The target was a DUF177 domain-containing protein from the FCB group.

Target sequence: MFNPQTLERTGESPRRWLKNSEETPMRLIEETLSIPINSIPRGTTRESFTIQMNKVPWDIPDAELSSEEGILDLDIVRTEYEIIVKGFLEAEFTVPCARCLAPVVFTVTEEIERMYSWNPDMLSDPEVEPVSHNDGTVCILDPVREAIIFSLPAMPLCKPDCRGLCPVCGINRNFEECKHGFEA

Starting binder sequence: QRKSLEEIVAIFKANIDPGPVEVQKRRYNYIVGTRKPRSENRVKRKLIKYLLRLAAAEDEEKAKRLKRIVQ

Co-folded model of the target and the binder:
């Protein structure tokens, strides 16, 4: 007879199941890039998630998705007082060439880092994001957006010597010639 | 570390190509204006990191001098 308060080991099956449950990985809520706090064990957790890029509301200025999938690599440390998220997004985006508007592919080069806490002493530091301890999530969408934004090329060019568009007629001078002079 | 955004941008524009510096300033303003971070200093430190990378691409010794000035 099973007694839930004592949870006896009556054989081999319950023990094996418990070990698998304790090893259940952290969960990512893809549409919001949020991680339930109750899915983050104490200590260090390293996980990689394949995400469907079009499910996330990126809202990156001038950039468009280029890859259907991305890989979000996370290194999360949970202590009694805080959750520290470090990570990296492997994905491709495009931006228009600064001269001719042709798409230029770039990848995310910046790392993600953010600290979250429910401890009032730690929250005196405005760089620490507040979270609810027991039934909240850590939303990492903003740090990922910042990593993407700061990875944008400062002057995206399809090639180093892009001739750009004619300011008079709009043709792409890399492929056609017109009678107009070049205007800087 | 008490330099304003405007002071930091001016220092970099005086020492490296100002075009990319202005682009990074606009990205900073976009983040602060749309995401409303609790700490603008965190975003400013990221801006400085990226501006130093632009400087290092031009001249590594200049980037070292600029790092001491802004940090």
């Amino acid at each position: 007879m099973f007694n839930p308060q004592t949870l006896e080991r009556t054989g081999e099956s319950p023990r094996r199941w418990l070990k698998n449950s304790e090893e259940t990985p952290m969960r990512l809520i893809e549409e919001t890039l949020s991680i339930p706090i109750n899915s983050i064990p104490r200590g260090t957790t390293r996980e990689s998630f394949t995400i469907q890029m079009n499910k996330v509301p990126w809202d990156i200025p001038d950039a468009e998705l280029s890859s259907e999938e991305g890989i979000l690599d996370l290194d999360i440390v949970r202590t009694e007082y805080e959750i520290i998220v470090k990570g990296f997004l492997e994905a491709e985006f495009t931006v228009p060439c600064a001269r001719c508007l042709a798409p230029v592919v770039f990848t995310v080069t910046e790392e993600i880092e953010r600290m979250y806490s429910w401890n009032p002493d730690m929250l005196s530091d405005p760089e620490v994001e507040p979270v609810s301890h027991n039934d909240g999530t850590v939303c990492i969408l903003d740090p990922v957006r910042e990593a993407i934004i700061f990875s944008l090329p400062a002057m995206p060019l399809c090639k180093p010597d892009c001739r750009g568009l004619c300011p008079v007629c709009g043709i792409n001078r890399n492929f056609e010639e017109c009678k107009h002079g070049f205007e800087a | 570390q008490r330099k304003s955004l405007e002071e930091i941008v001016a220092i970099f524009k005086a020492n490296i190509d100002p075009g990319p510096v202005e682009v990074q300033k606009r990205r900073y303003n976009y983040i602060v204006g749309t995401r409303k971070p609790r700490s603008e200093n965190r975003v400013k430190r990221k801006l400085i990191k990226y501006l130093l990378r632009l400087a290092a691409a031009e001249d590594e010794e200049k980037a070292k001098r600029l790092k001491r000035i802004v940090q």

All structures and binding effects described here were computational predictions, not experimental measurements.

The first trial put arginine in place of Tyr30 and asparagine in place of Arg35, both in binder helix 2. Tyr30 had hydrogen-bonded to the target's Asp59 and packed against Pro61 and Ile149; Arg35 had formed a salt bridge with Asp142 while lying near the like-charged Arg145. According to the model, the pair likely diminished binding, so the starting design remained the incumbent, the best so far. Arg30 kept only Pro61, Asn35 hydrogen-bonded to Arg145, and binder Arg42 lost its salt bridge to target Glu146. Losing the tyrosine's contacts was a plausible cause, though neither replacement was isolated.

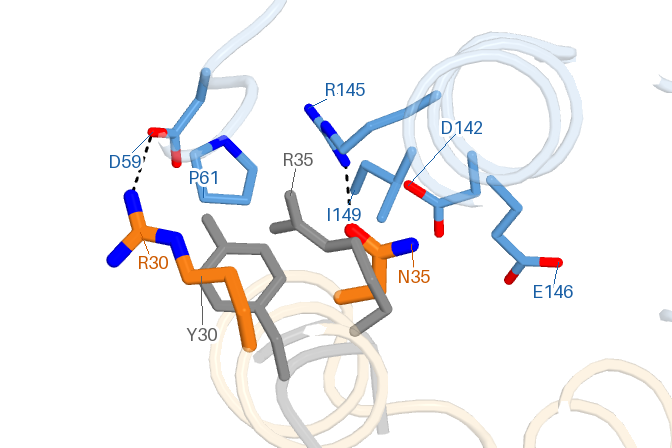
Arginine in place of Tyr30 and asparagine in place of Arg35 near target Asp59, Pro61, Asp142 and Arg145, with old side chains gray, new ones orange and target residues blue. Each close-up shows one of several predicted models, with close polar atoms joined by dashes; a bond that most other predictions lack is treated as absent in the text.

The second trial put leucine in place of Asn29, a helix 2 residue with no lasting target contact. Once leucine was in the sequence, predicted affinity was lower. It made no lasting contact either, so the interface offered no explanation.

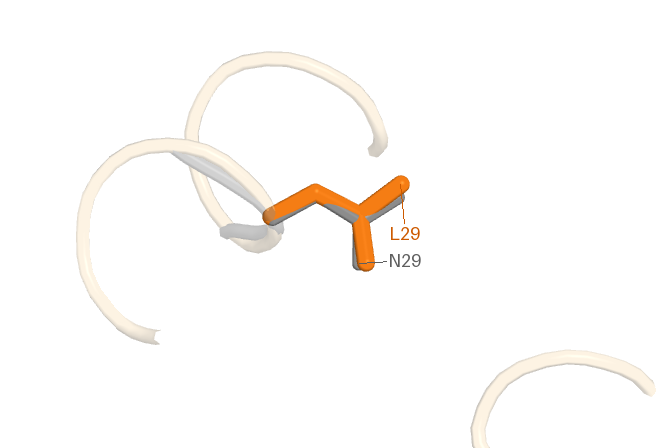
Leucine in place of Asn29, with no target residue near enough to draw.

The third trial put methionine in place of Arg38 and aspartate in place of Ser39, in the binder loop between helices 2 and 3. Arg38 had hydrogen-bonded to the backbone of target Leu123 and Val128 and packed against Pro126 and Pro130; Ser39 had rested on Pro126 and Glu127. The predicted consequence for complex formation was a large loss. No reliable binding arrangement emerged. Methionine's side chain cannot donate those hydrogen bonds, and aspartate may have repelled Glu127.

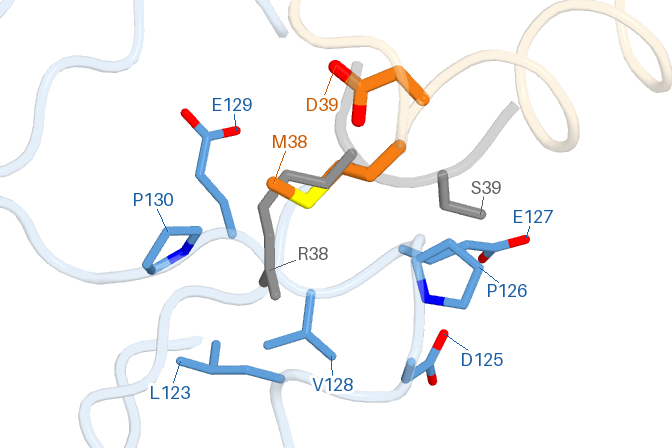
Methionine in place of Arg38 and aspartate in place of Ser39 beside the target loop from Leu123 to Pro130.

The fourth trial put lysine in place of Arg38, removing the same loop-binding arginine, and phenylalanine in place of Arg42. In helix 3, Arg42 had packed against target Arg114 and Glu127 and formed a salt bridge with Glu146. These replacements, the model suggested, would probably compromise binding. Phe42 kept the packing without the bridge, while Lys38 held no steady contact. Positive charge alone apparently could not substitute for arginine's branched hydrogen-bonding group at position 38, although Phe42 may have shared the cost.

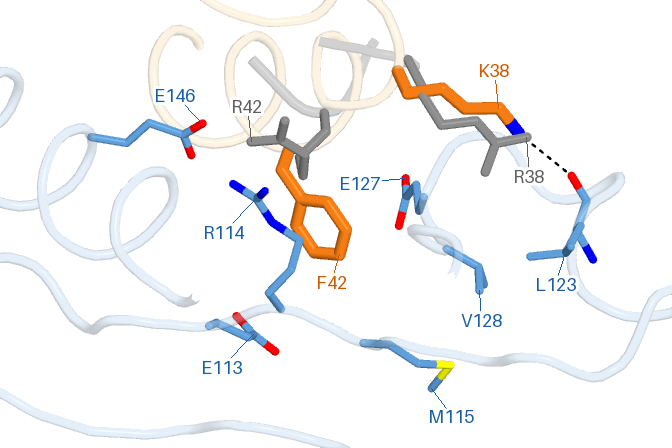
Lysine in place of Arg38 and phenylalanine in place of Arg42 near target Arg114, Leu123, Glu127, Val128 and Glu146.

The fifth trial put glutamate in place of both Arg35, beside target Asp142 and Arg145, and Lys46, which packed from helix 3 against target Phe150. Predicted binding went down sharply, and the model could not place the binder with confidence. Reversing both charges near an acid-rich surface may have caused repulsion, but the effects could not be separated.

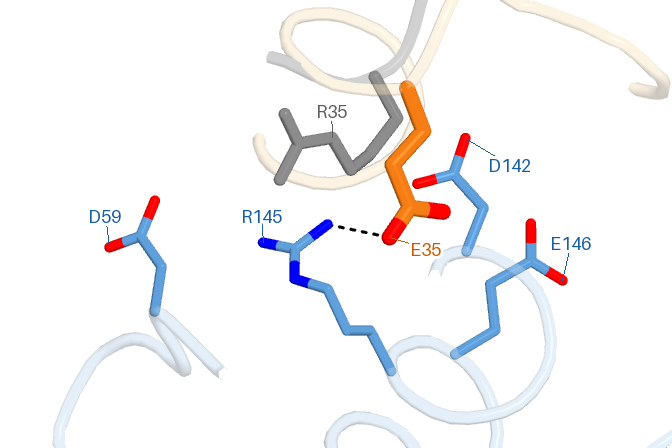
Glutamate in place of Arg35 near target Asp142, Arg145 and Glu146.

The sixth trial put histidine in place of Tyr50 in helix 3. The tyrosine had packed against target Glu110 and Phe150 and hydrogen-bonded to the Phe150 backbone. The replacement was predicted to strengthen binding, and this design became the incumbent. His50 retained the packing and hydrogen-bonded to Glu110. The smaller polar ring may have better suited a spot bordered by both an acid and an aromatic residue.

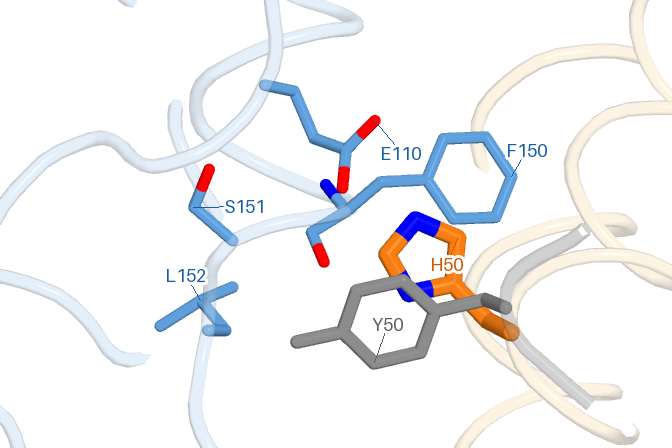
Histidine in place of Tyr50 near target Glu110, Phe150 and Ser151.

The seventh trial, built on the His50 incumbent, put aspartate in place of Leu47, a helix 3 residue that only grazed target Phe150. By the model's account, this likely diminished binding greatly. No dependable complex was obtained. So faint a contact hardly explained the loss; the charge may have disturbed the binder's own hydrophobic packing.

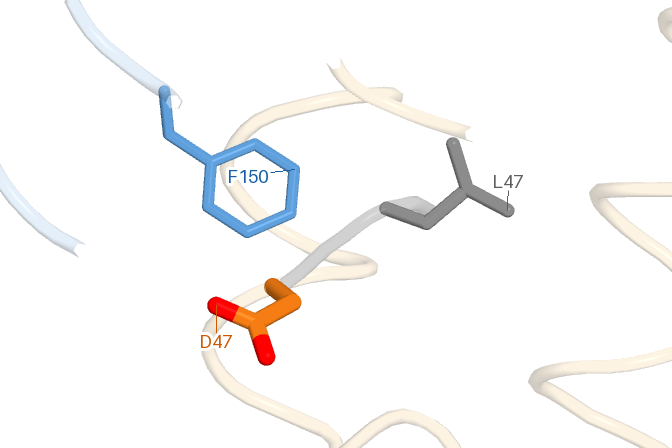
Aspartate in place of Leu47 near target Phe150, with the variant laid onto the earlier design's pose.

The eighth trial put glutamine in place of Arg42, which lay against target Arg114 and Glu127 and paired with Glu146. With glutamine present, computed affinity was lower. Gln42 hydrogen-bonded to Arg114 and the Glu127 backbone, but the salt bridge disappeared, as did packing of binder Arg35 on Arg145 and binder Arg38 on Pro126. The new bonds evidently did not offset this wider loosening.

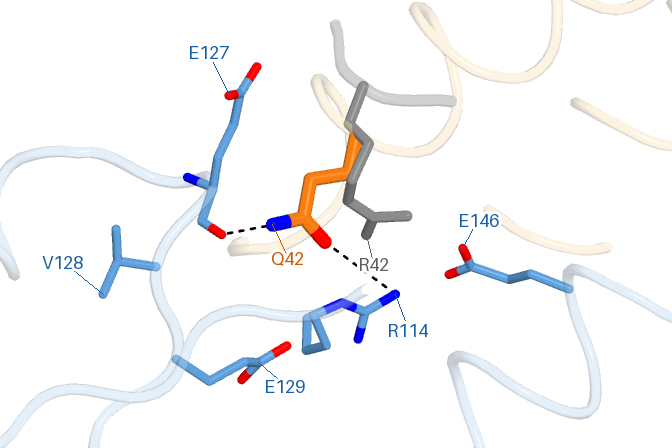
Glutamine in place of Arg42 among target Arg114, Glu127 and Glu146.

The ninth trial put asparagine in place of Leu47, at the edge of target Phe150. The modelled result for complex formation was a large loss, with no trustworthy placement of the binder. Since a neutral polar residue fared like aspartate, the missing hydrophobic side chain seemed a likelier cause than charge.

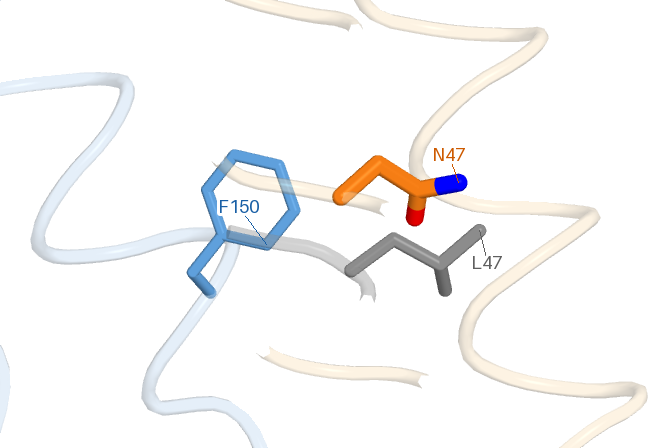
Asparagine in place of Leu47 near target Phe150.

The tenth trial put leucine in place of Val23, which packed from helix 2 against target Ala154. The model indicated that binding would probably be compromised. Leu23 touched the same residue, so the extra bulk added no partner, and the contacts left the decline unexplained.

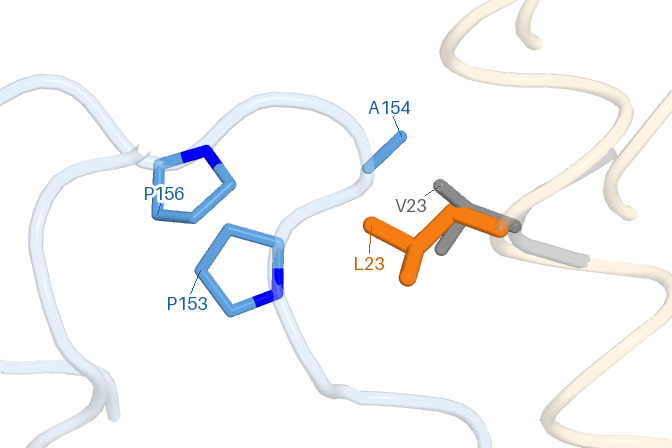
Leucine in place of Val23 near target Pro153, Ala154 and Pro156.

The eleventh trial put proline in place of Arg38, which held the target backbone at Leu123 and Val128, and valine in place of Arg53, whose salt bridge linked helix 3 to target Glu110. Predicted binding fell steeply. The binder shifted, bringing Pro38 against Glu146 and Phe150, and Val53 against Ala154. Removing polar anchors at separate sites probably freed it to settle less favorably.

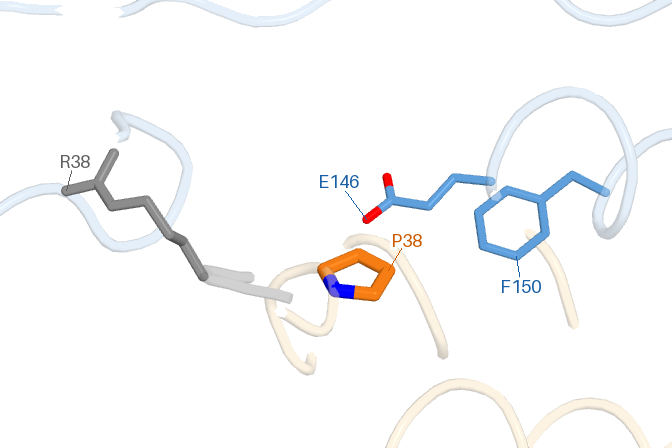
Proline in place of Arg38 near target Glu146 and Phe150, with the old binder laid onto the new pose.

The twelfth trial put arginine in place of Ser39, the loop residue resting on target Pro126 and Glu127. In the computational screen, this was predicted to weaken binding markedly. No convincing complex formed. Despite the nearby acids, a long side chain may have crowded the site or distorted the binder's loop.

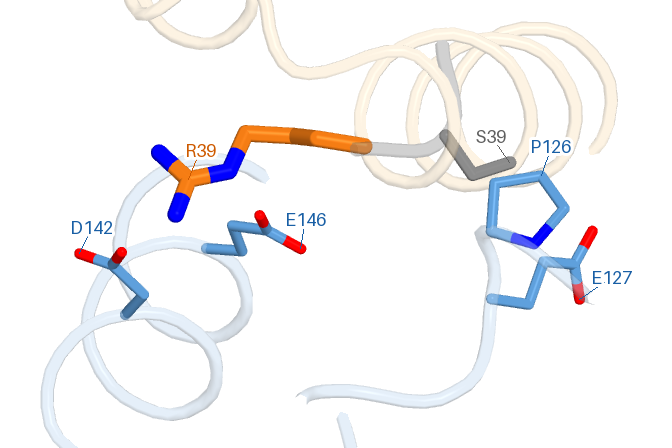
Arginine in place of Ser39 near target Pro126, Glu127, Asp142 and Glu146, with the variant laid onto the earlier design's pose.

The thirteenth trial put serine in place of Tyr30, which hydrogen-bonded to target Asp59 and covered Pro61 and Ile149. From the model's output, serine likely diminished binding severely. Only the Pro61 contact survived. Serine kept a hydroxyl but was presumably too short to reach Asp59 or cover Ile149.

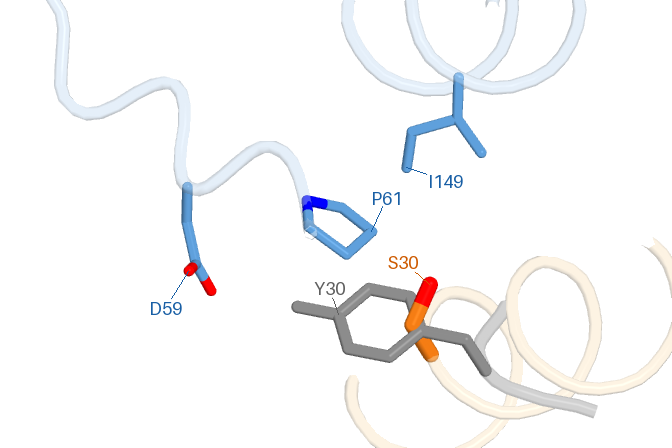
Serine in place of Tyr30 near target Asp59, Pro61 and Ile149.

The fourteenth trial put methionine in place of Tyr30, at the same Asp59, Pro61 and Ile149 site on the target. Once methionine was introduced, expected affinity was lower, though less so than with serine. Met30 preserved the packing but lost the hydrogen bonding, despite new links from binder Arg26 to target Asp62 and binder Thr34 to target Arg145. Hydrophobic bulk seemed to supply only part of tyrosine's contribution.

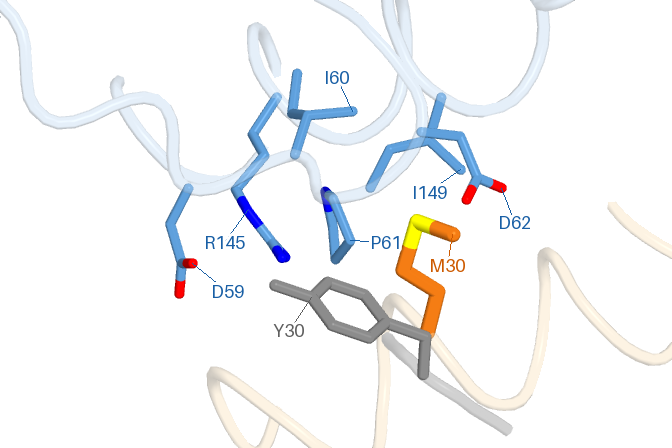
Methionine in place of Tyr30 near target Asp59, Pro61, Asp62 and Ile149.

The fifteenth trial put methionine in place of Gln24 and aspartate in place of Arg35, both in helix 2. Gln24 had only brushed target Phe150 and Ala154; Arg35 had packed against Asp142 and the like-charged Arg145. The predicted consequence for complex formation was a large gain, and this design became the incumbent. Met24 packed on Phe150, while Asp35 formed a salt bridge with Arg145 despite lying near Asp142 and Glu146. Binder Pro20 gained packing on target Met155, binder Leu47 settled on Phe150, and binder Arg27 added a hydrogen bond to the Ile149 backbone, although binder Lys49 and His50 lost hold of Glu110. Better burial of Phe150 and charge pairing with Arg145 were both plausible causes, and neither was tested alone.

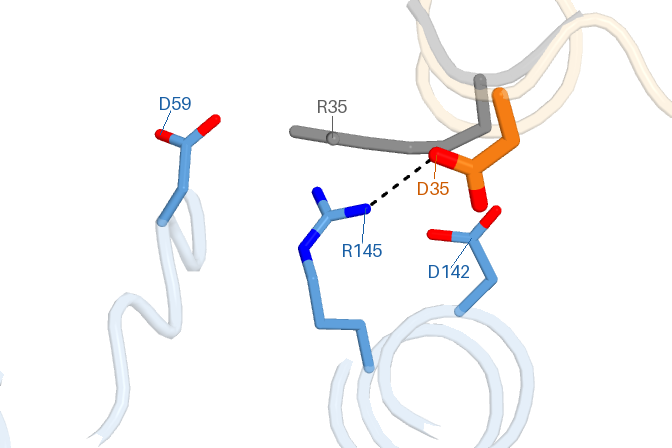
Aspartate in place of Arg35 near target Asp59, Asp142 and Arg145.

The sixteenth trial, built on the Met24, Asp35 and His50 incumbent, put tyrosine in place of Arg42, which still contacted target Arg114, Glu127 and Glu146. The model suggested that binding would probably be about the same, and the incumbent was retained. Tyr42 packed only against Arg114. Relief of like-charge repulsion there may have balanced the lost Glu146 salt bridge.

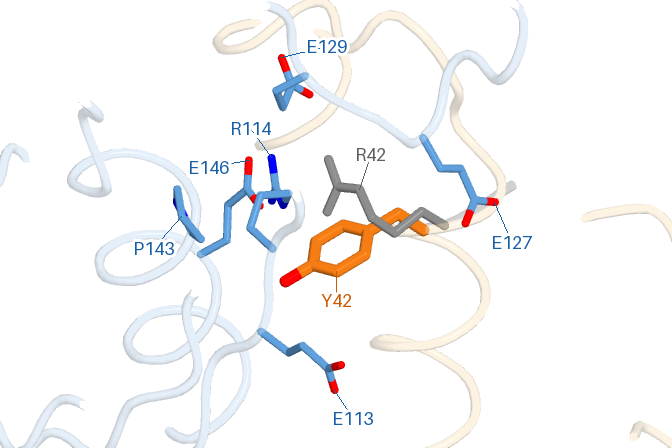
Tyrosine in place of Arg42 near target Arg114, Glu127 and Glu146.

The seventeenth trial put leucine in place of Arg27 and glycine in place of Ser39. From helix 2, Arg27 had hydrogen-bonded to the backbone of target Ile149, Leu152 and Pro153; Ser39 had packed on Pro126 and Glu127. Predicted binding dropped substantially. Leu27 kept the arginine's packing on Ile149 and Leu152 but none of its hydrogen bonds, and Gly39 scarcely reached the target. The lost backbone bonds, a more flexible binder loop, or both could have been responsible.

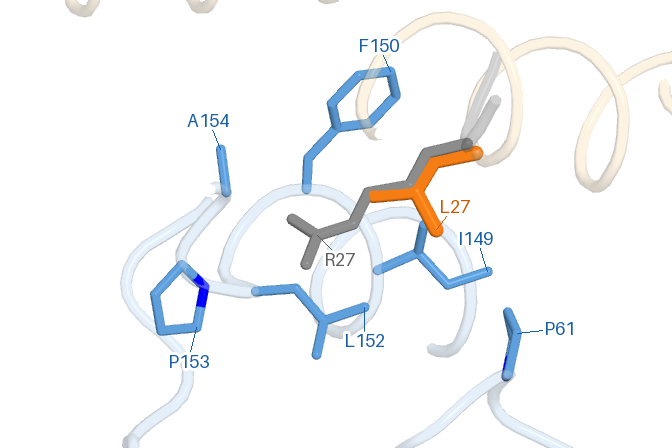
Leucine in place of Arg27 near target Ile149, Leu152 and Pro153.

The eighteenth trial put tryptophan in place of Tyr28, a helix 2 residue lightly touching target Phe150, and methionine in place of Arg38, which still bound Leu123, Pro126 and Val128. The pair was predicted to weaken binding greatly. Trp28 packed on Phe150, but Met38 left the target loop for Glu146, and binder Ile31 and Val43 lost packing on Glu146 and Phe150, respectively. Losing the Arg38 anchor was a likely contributor, although the larger ring may also have displaced its neighbors.

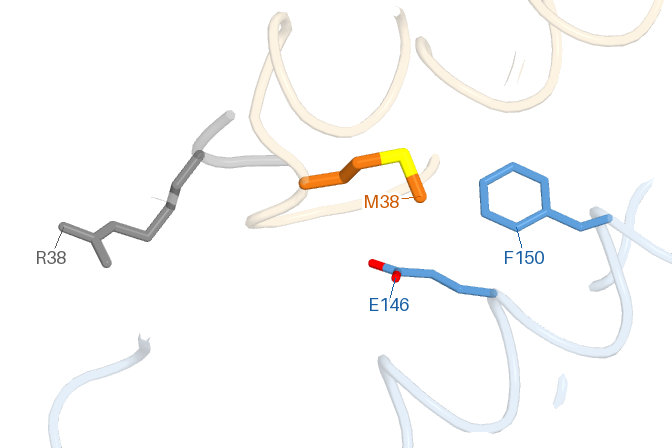
Methionine in place of Arg38 near target Glu146 and Phe150, with the old binder laid onto the new pose.

The best design overall came from the fifteenth trial, with methionine in place of Gln24, aspartate in place of Arg35 and histidine in place of Tyr50. It was predicted to bind far better than the starting design, through a confidently modelled interface.

Final binder sequence: QRKSLEEIVAIFKANIDPGPVEVMKRRYNYIVGTDKPRSENRVKRKLIKHLLRLAAAEDEEKAKRLKRIVQ

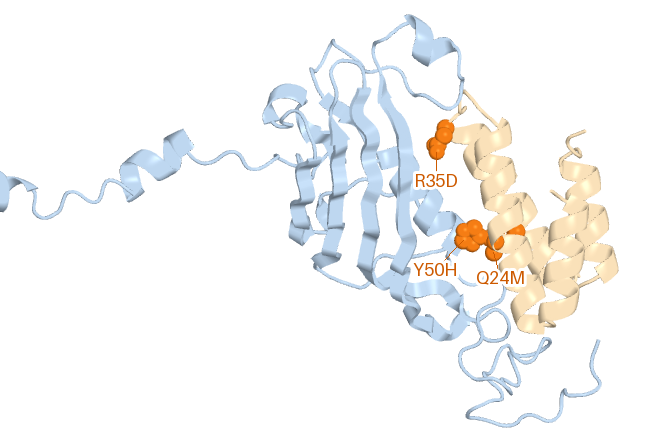
The whole final complex, with the target pale blue, the binder pale orange and side chains differing from the start as orange spheres.

Overall, the predictions favored a binder that enclosed target Phe150 with Met24, Ile31, Val43, Lys46, Leu47 and a compact polar ring at His50. Around this patch, they favored arginines at binder positions 27 and 38 to hydrogen-bond to the target backbone, although both were only ever replaced alongside another residue. Binder position 30 did best with tyrosine, which combined packing on Pro61 and Ile149 with a bond to Asp59. Aspartate at position 35, facing target Arg145, was favored in combination with Met24, while binder Arg45, Lys46 and Arg53 paired with target Glu127, Glu146 and Glu110. Position 39 did best with serine, and position 42 accepted arginine or tyrosine. The predictions argued against polar residues at position 47, a short side chain at 30, arginine at 39, glutamine at 42, leucine at 23 or 29, and giving up backbone hydrogen bonds for hydrophobic contact alone.